The binder covers a patch of β-strands and adjoining loops on a CUB domain of human ADAMTS13, the protease that cleaves von Willebrand factor. This surface mixes hydrophobic and polar side chains with many arginines and lysines.

Target sequence: CGRQHLEPTGTIDMRGPGQADCAVAIGRPLGEVVTLRVLESSLNCSAGDMLLLWGRLTWRKMCRKLLDMTFSSKTNTLVVRQRCGRPGGGVLLRYGSQLAPETFYRE

The starting design is an 87-residue minibinder that meets the surface with a short strand and its first and fourth helices: HHDGEEEEFSENQALRMIRRMADELKRAGNKYADILAEAVDKIAKAKSANEMARILNDARKRMPDPDIDTIIVLIMLRDLIYLAKAQ

Predicted starting complex, target first:
Amino acid sequence: CGRQHLEPTGTIDMRGPGQADCAVAIGRPLGEVVTLRVLESSLNCSAGDMLLLWGRLTWRKMCRKLLDMTFSSKTNTLVVRQRCGRPGGGVLLRYGSQLAPETFYRE
Amino acid sequence: HHDGEEEEFSENQALRMIRRMADELKRAGNKYADILAEAVDKIAKAKSANEMARILNDARKRMPDPDIDTIIVLIMLRDLIYLAKAQ
């Protein structure tokens, strides 16, 4: 938890012991944006589990219909926070990055 | 209740979440936790995005070589400032 991911693409496994309430960050050079896809989810929405996705212009709190959901940060960083009260529960994520239009880096 | 519902946080909700994260770092003994908490409180009281940016920059100067948890809080504060500037 609290891990930063700097590679252009990667898989983030947030399932397992000690990750019941965990935030991670994806950081890329200015001029890139980060896109994330949820590969697997075992969050229990009725128990209050959730996934928070934090991008420059929006934050989203989600639990239902996470499988194959995608999210774009619209900036060079993406912060992901998971709350999952079950040991071993959580999400498996895949992320990639791509060059963004020049207008994002200027505002 | 809603399938795949997305909820977007207000600036106040975002600030509350950032404050909770800073408080968690304080309880964990993070060496920059007090500086981060101070910055969050000052940004919450700031009257413009430019003031928020100045506060964030001043705090960053006091935290050389920040650990990943500190970086996450700094990213979230930066994004909050960008949200404020979009108004």
């Amino acid at each position: 938890c609290g891990r930063q991911h700097l590679e252009p693409t990667g898989t983030i496994d947030m399932r397992g012991p000690g990750q019941a309430d965990c935030a991670v960050a994806i950081g890329r050079p200015l001029g890139e944006v980060v896109t994330l896809r949820v590969l697997e989810s075992s969050l229990n929405c009725s128990a209050g589990d959730m996934l928070l996705l934090w991008g420059r212009l929006t934050w989203r709190k989600m639990c239902r219909k996470l499988l194959d959901m995608t999210f774009s940060s619209k900036t060079n960083t993406l912060v992901v926070r998971q709350r999952c009260g079950r040991p071993g529960g959580g999400v498996l994520l895949r992320y990639g990055s791509q060059l963004a239009p020049e207008t994002f880096y200027r505002e | 209740h809603h399938d795949g519902e997305e909820e977007e946080f207000s600036e106040n909700q975002a600030l509350r979440m950032i404050r909770r994260m800073a408080d968690e770092l304080k309880r964990a003994g993070n060496k920059y936790a007090d500086i981060l908490a101070e910055a969050v409180d000052k940004i919450a009281k700031a009257k413009s995005a430019n003031e928020m940016a100045r506060i964030l920059n001043d705090a960053r100067k006091r935290m050389p070589d920040p650990d990943i948890d500190t970086i996450i809080v700094l990213i979230m504060l930066r994004d909050l400032i960008y949200l404020a500037k979009a108004q």

Each variant is compared with the parent sequence, meaning the best design up to that point. Every structure, and every rise or fall in binding, is a computed prediction that no experiment has checked.

The first variant carries D3E, and computed binding stays about level. The binder's loop aspartate lies against the target's K65, whereas the longer glutamate lies against its R64. Trading one basic neighbour for another plausibly changes little, and the parent keeps D3.

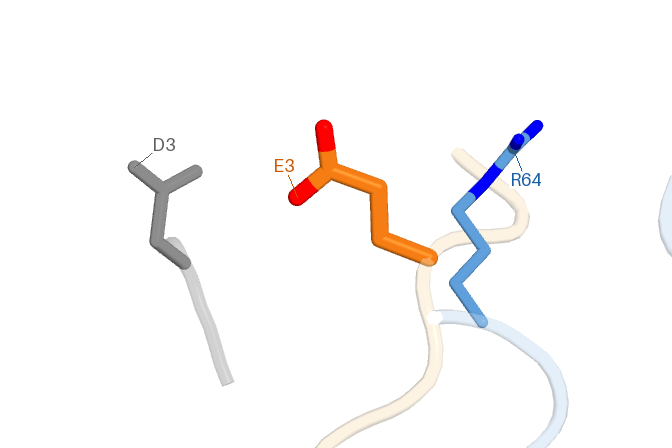
D3E near the target's R64, with the old side chain gray, the new one orange and target residues blue. Dashes in these pictures mark polar contacts in a single prediction; the text counts only contacts that most of the models share.

With L80V, in the fourth helix, computed binding goes up. Leucine only grazes the target's W59, and valine only grazes its L57, so direct contact explains little. However, the binder shifts on the surface, and its G4 and E5 replace E7 in backbone hydrogen bonding to the target's K61. The smaller side chain may permit a better seating. L80V joins the parent sequence.

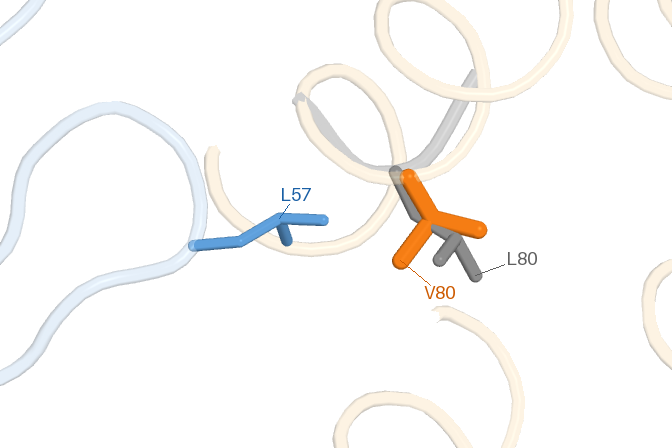
L80V beside the target's L57.

Pairing D3E with Y82Q leaves computed binding essentially unchanged. Residue 3 gives up the target's M62, C63 and R64 for a salt bridge to K65. In the fourth helix, tyrosine 82 rests on the target's L30 and Y105, while glutamine merely brushes Y105. Gains and losses may cancel, and neither mutation is kept.

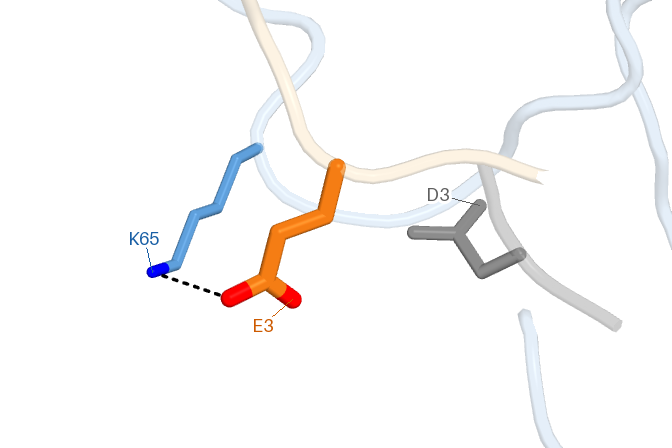
D3E with the target's K65.

E7K, in the binder's strand, sends computed binding sharply down. Either residue makes the same backbone hydrogen bond to the target's W59. Elsewhere, the binder's Y82 leaves the target's L30, but other contacts form, so the contacts do not explain so large a drop. Replacing an acid with a base near a basic surface may be costly in this parent, which retains E7.

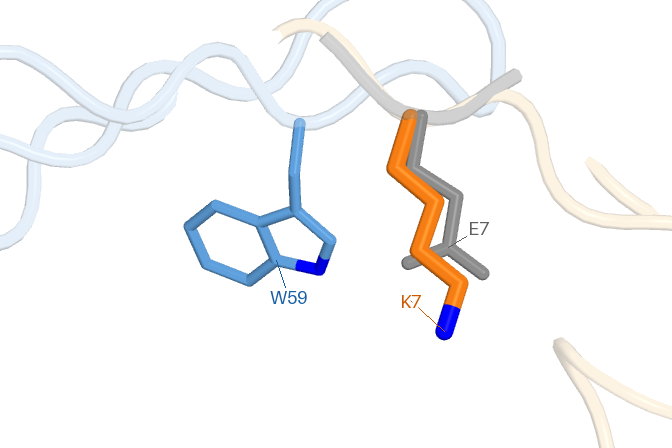
E7K alongside the target's W59.

The next variant combines I75Y and L83E in the fourth helix, and computed binding goes up. Isoleucine 75 touches the target's T77 and V79. Tyrosine keeps both, extends over A25 and G27, and hydrogen-bonds to Q4. Such small target residues leave room for a broad ring. At binder position 83, glutamate preserves leucine's contact with the target's L57 and adds salt bridges to its R56 and R106. Either mutation could account for the gain, and both are carried forward.

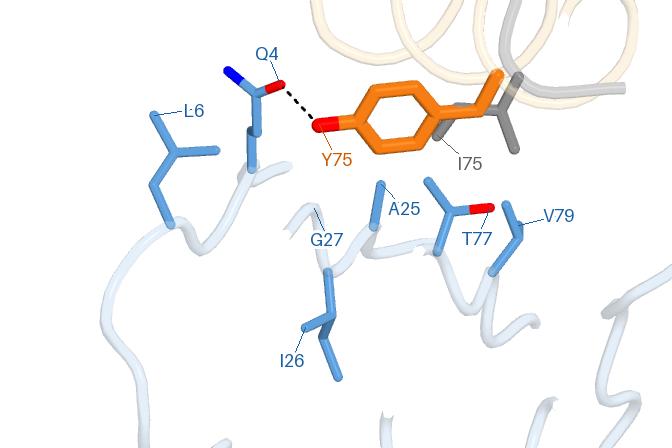
I75Y among the target's Q4, A25, G27, T77 and V79.

When E5D and M76R are made together, computed binding goes far down. Residue 5 keeps its backbone bond to the target's K61. Methionine 76 lies against the target's W54; arginine stays there but adds hydrogen bonds to the W54 backbone and to T77, and the binder shifts. Burying a charge probably costs more than those bonds repay, although this pair cannot isolate the cause. The parent is unchanged.

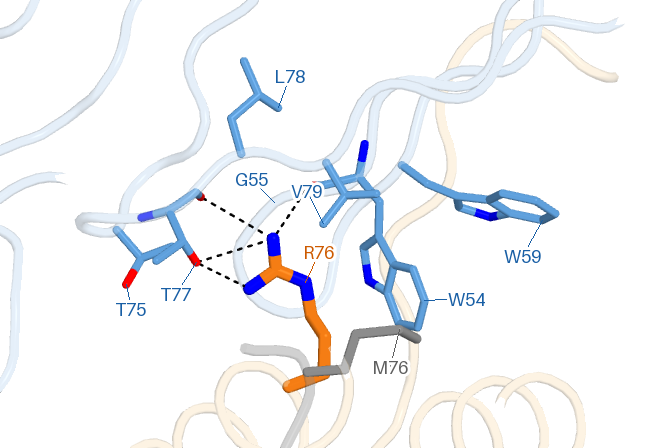
M76R with the target's W54, G55, T77 and neighbouring residues.

Computed binding also goes steeply down with Y75Q. Glutamine hydrogen-bonds to the backbone of the target's I26 and L78 and still touches T77, but it loses the tyrosine's bond to Q4 and its cover of A25, G27 and V79. This suggests that a slender polar side chain cannot substitute for a ring spread across the strands. Y75 stays.

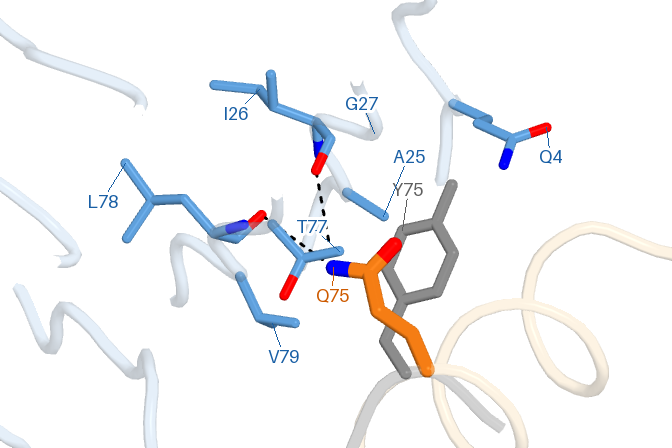
Y75Q amid the target's Q4, A25, I26, G27, T77, L78 and V79.

F9V, in the loop after the binder's strand, brings computed binding down. Phenylalanine nestles against the target's W54, L57 and W59. Valine preserves the backbone bond to L57 and touches W54 and L57, but does not reach W59. The lost aromatic contact is a likely cause, and the parent keeps F9.

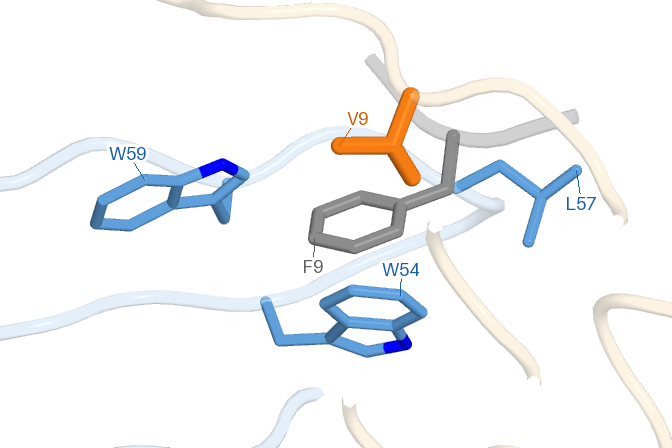
F9V facing the target's W54, L57 and W59.

For the variant with E6W and F9Y, computed binding goes down. Tryptophan 6 retains glutamate's contacts with the target's T58 and R60 and adds F71, while tyrosine 9 keeps all of phenylalanine's partners. Elsewhere, the binder's M17 loses the target's W59. The contacts give no clear cause: a hydroxyl in a hydrophobic spot or the removal of an acid near the target's R60 could each matter. Both mutations are dropped.

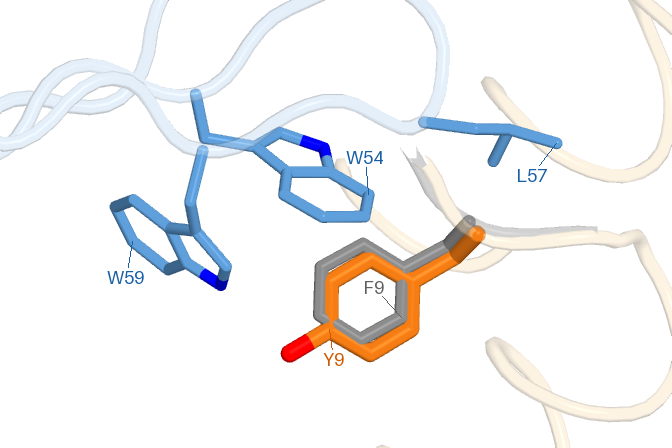
F9Y against the target's W54, L57 and W59.

E7K is now made in the parent containing Y75 and E83, and computed binding goes up. The backbone bond to the target's W59 again persists, and the only added contact is between the binder's Y75 and the target's Q4. That hardly explains the reversal. Perhaps the extra acid at binder position 83 makes a lysine easier to accommodate. A mutation's predicted effect can evidently depend on the sequence around it, and this time E7K enters the parent.

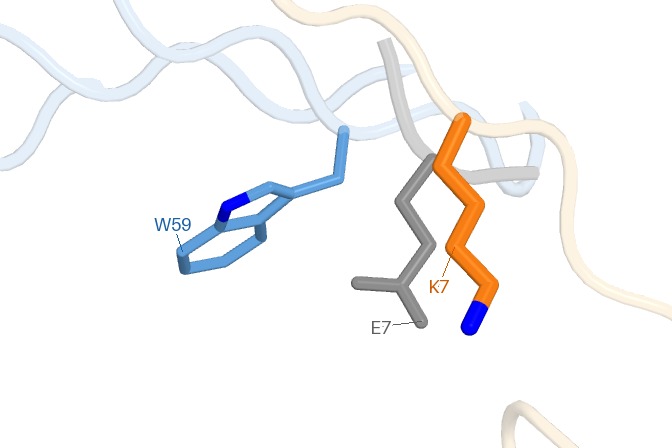
E7K alongside the target's W59.

On this parent, D3E makes no appreciable difference to computed binding. Aspartate hydrogen-bonds to the backbone of the target's C63 and R64, whereas glutamate finds no lasting partner. The binder's H2 picks up a bond to the R64 backbone, which may compensate. D3 remains.

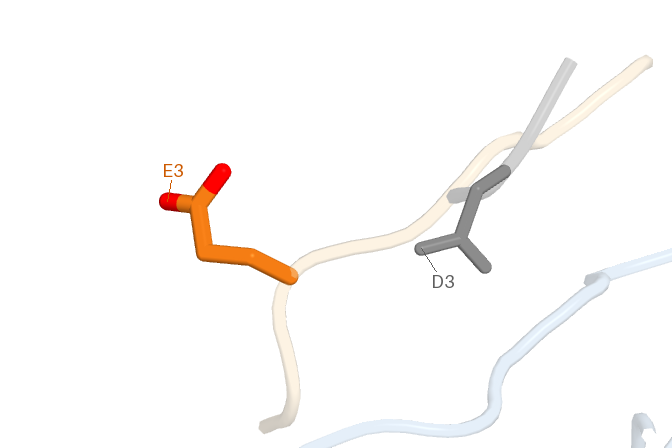
D3E, with no target residue near enough to be drawn.

Computed binding holds steady with K7R. Arginine preserves both the positive charge and the backbone bond to the target's W59, which is consistent with a neutral exchange. The parent keeps its lysine.

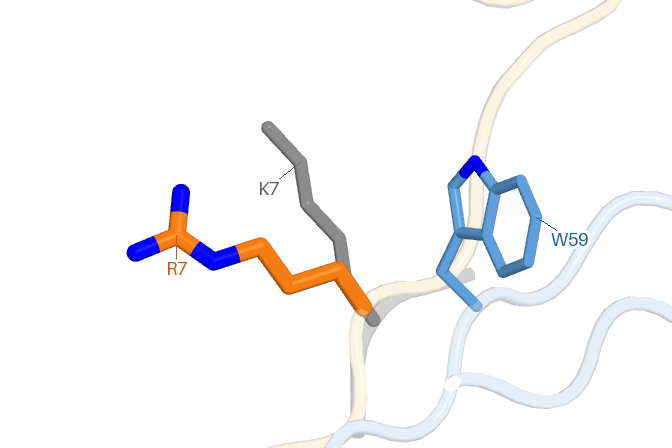
K7R next to the target's W59.

A14W, in the first helix, moves computed binding down. Alanine sits just within reach of the target's W54 and L57, while tryptophan presses against L57 and T58. Meanwhile the binder's F9 and M17 lose contact with the target's W54, and its D79 loses a hydrogen bond to that residue. The bulky ring seems to pry its neighbours away, and A14 is retained.

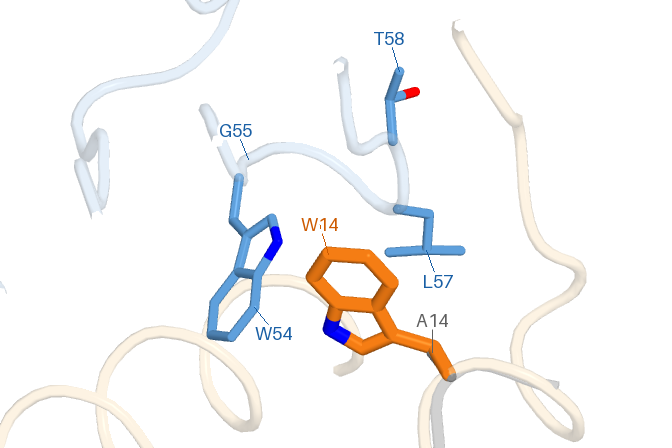
A14W near the target's W54, G55, L57 and T58.

With M76K, computed binding goes down by a wide margin. Lysine touches the target's W54 as methionine does, and adds hydrogen bonds to the backbone of W54 and G55, but the binder's F9 loses its hold on W54. This single mutation echoes the variant containing M76R and supports the inference that a positive charge fits poorly here. M76 stays.

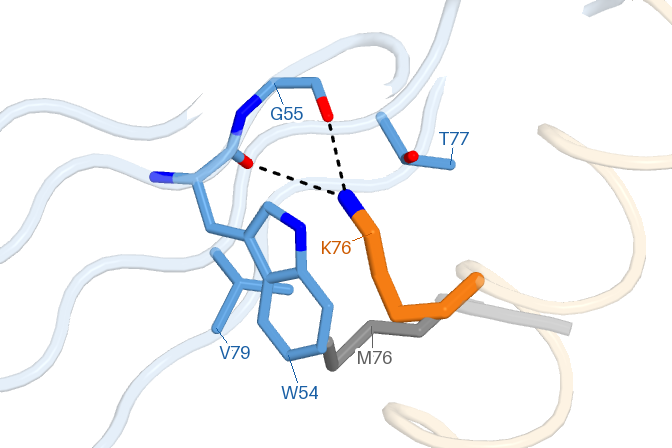
M76K with the target's W54, G55, T77 and V79.

The best design overall carries E7K, I75Y, L80V and L83E. Its interface is confidently predicted, and its computed binding is far above that of the start.

Final sequence: HHDGEEKEFSENQALRMIRRMADELKRAGNKYADILAEAVDKIAKAKSANEMARILNDARKRMPDPDIDTIIVLYMLRDVIYEAKAQ

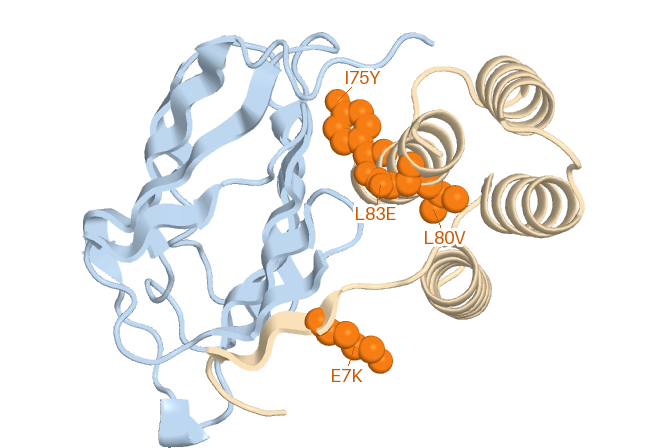
The final complex, with the target pale blue, the binder pale orange and side chains that differ from the start as orange spheres.

For this target, the predictions favor a binder that pairs its backbone with the target's L57, W59 and K61 and surrounds W54 and W59 with hydrophobic side chains. On the binder, that means phenylalanine at 9 and methionines at 17 and 76, with D79 hydrogen-bonding to the target's W54 and T77. Along the fourth helix, I68, I71 and I72 extend the interface, and the preferred combination has tyrosine at 75, valine at 80 and glutamate at 83, facing the target's R56.

Binder position 3 accepts either acid, while the preferred charge at 7 depends on the rest of the sequence. The predictions argue against great bulk at 14, a small side chain at 9, glutamine at 75 and a positive charge at 76, even where the replacement brings new hydrogen bonds.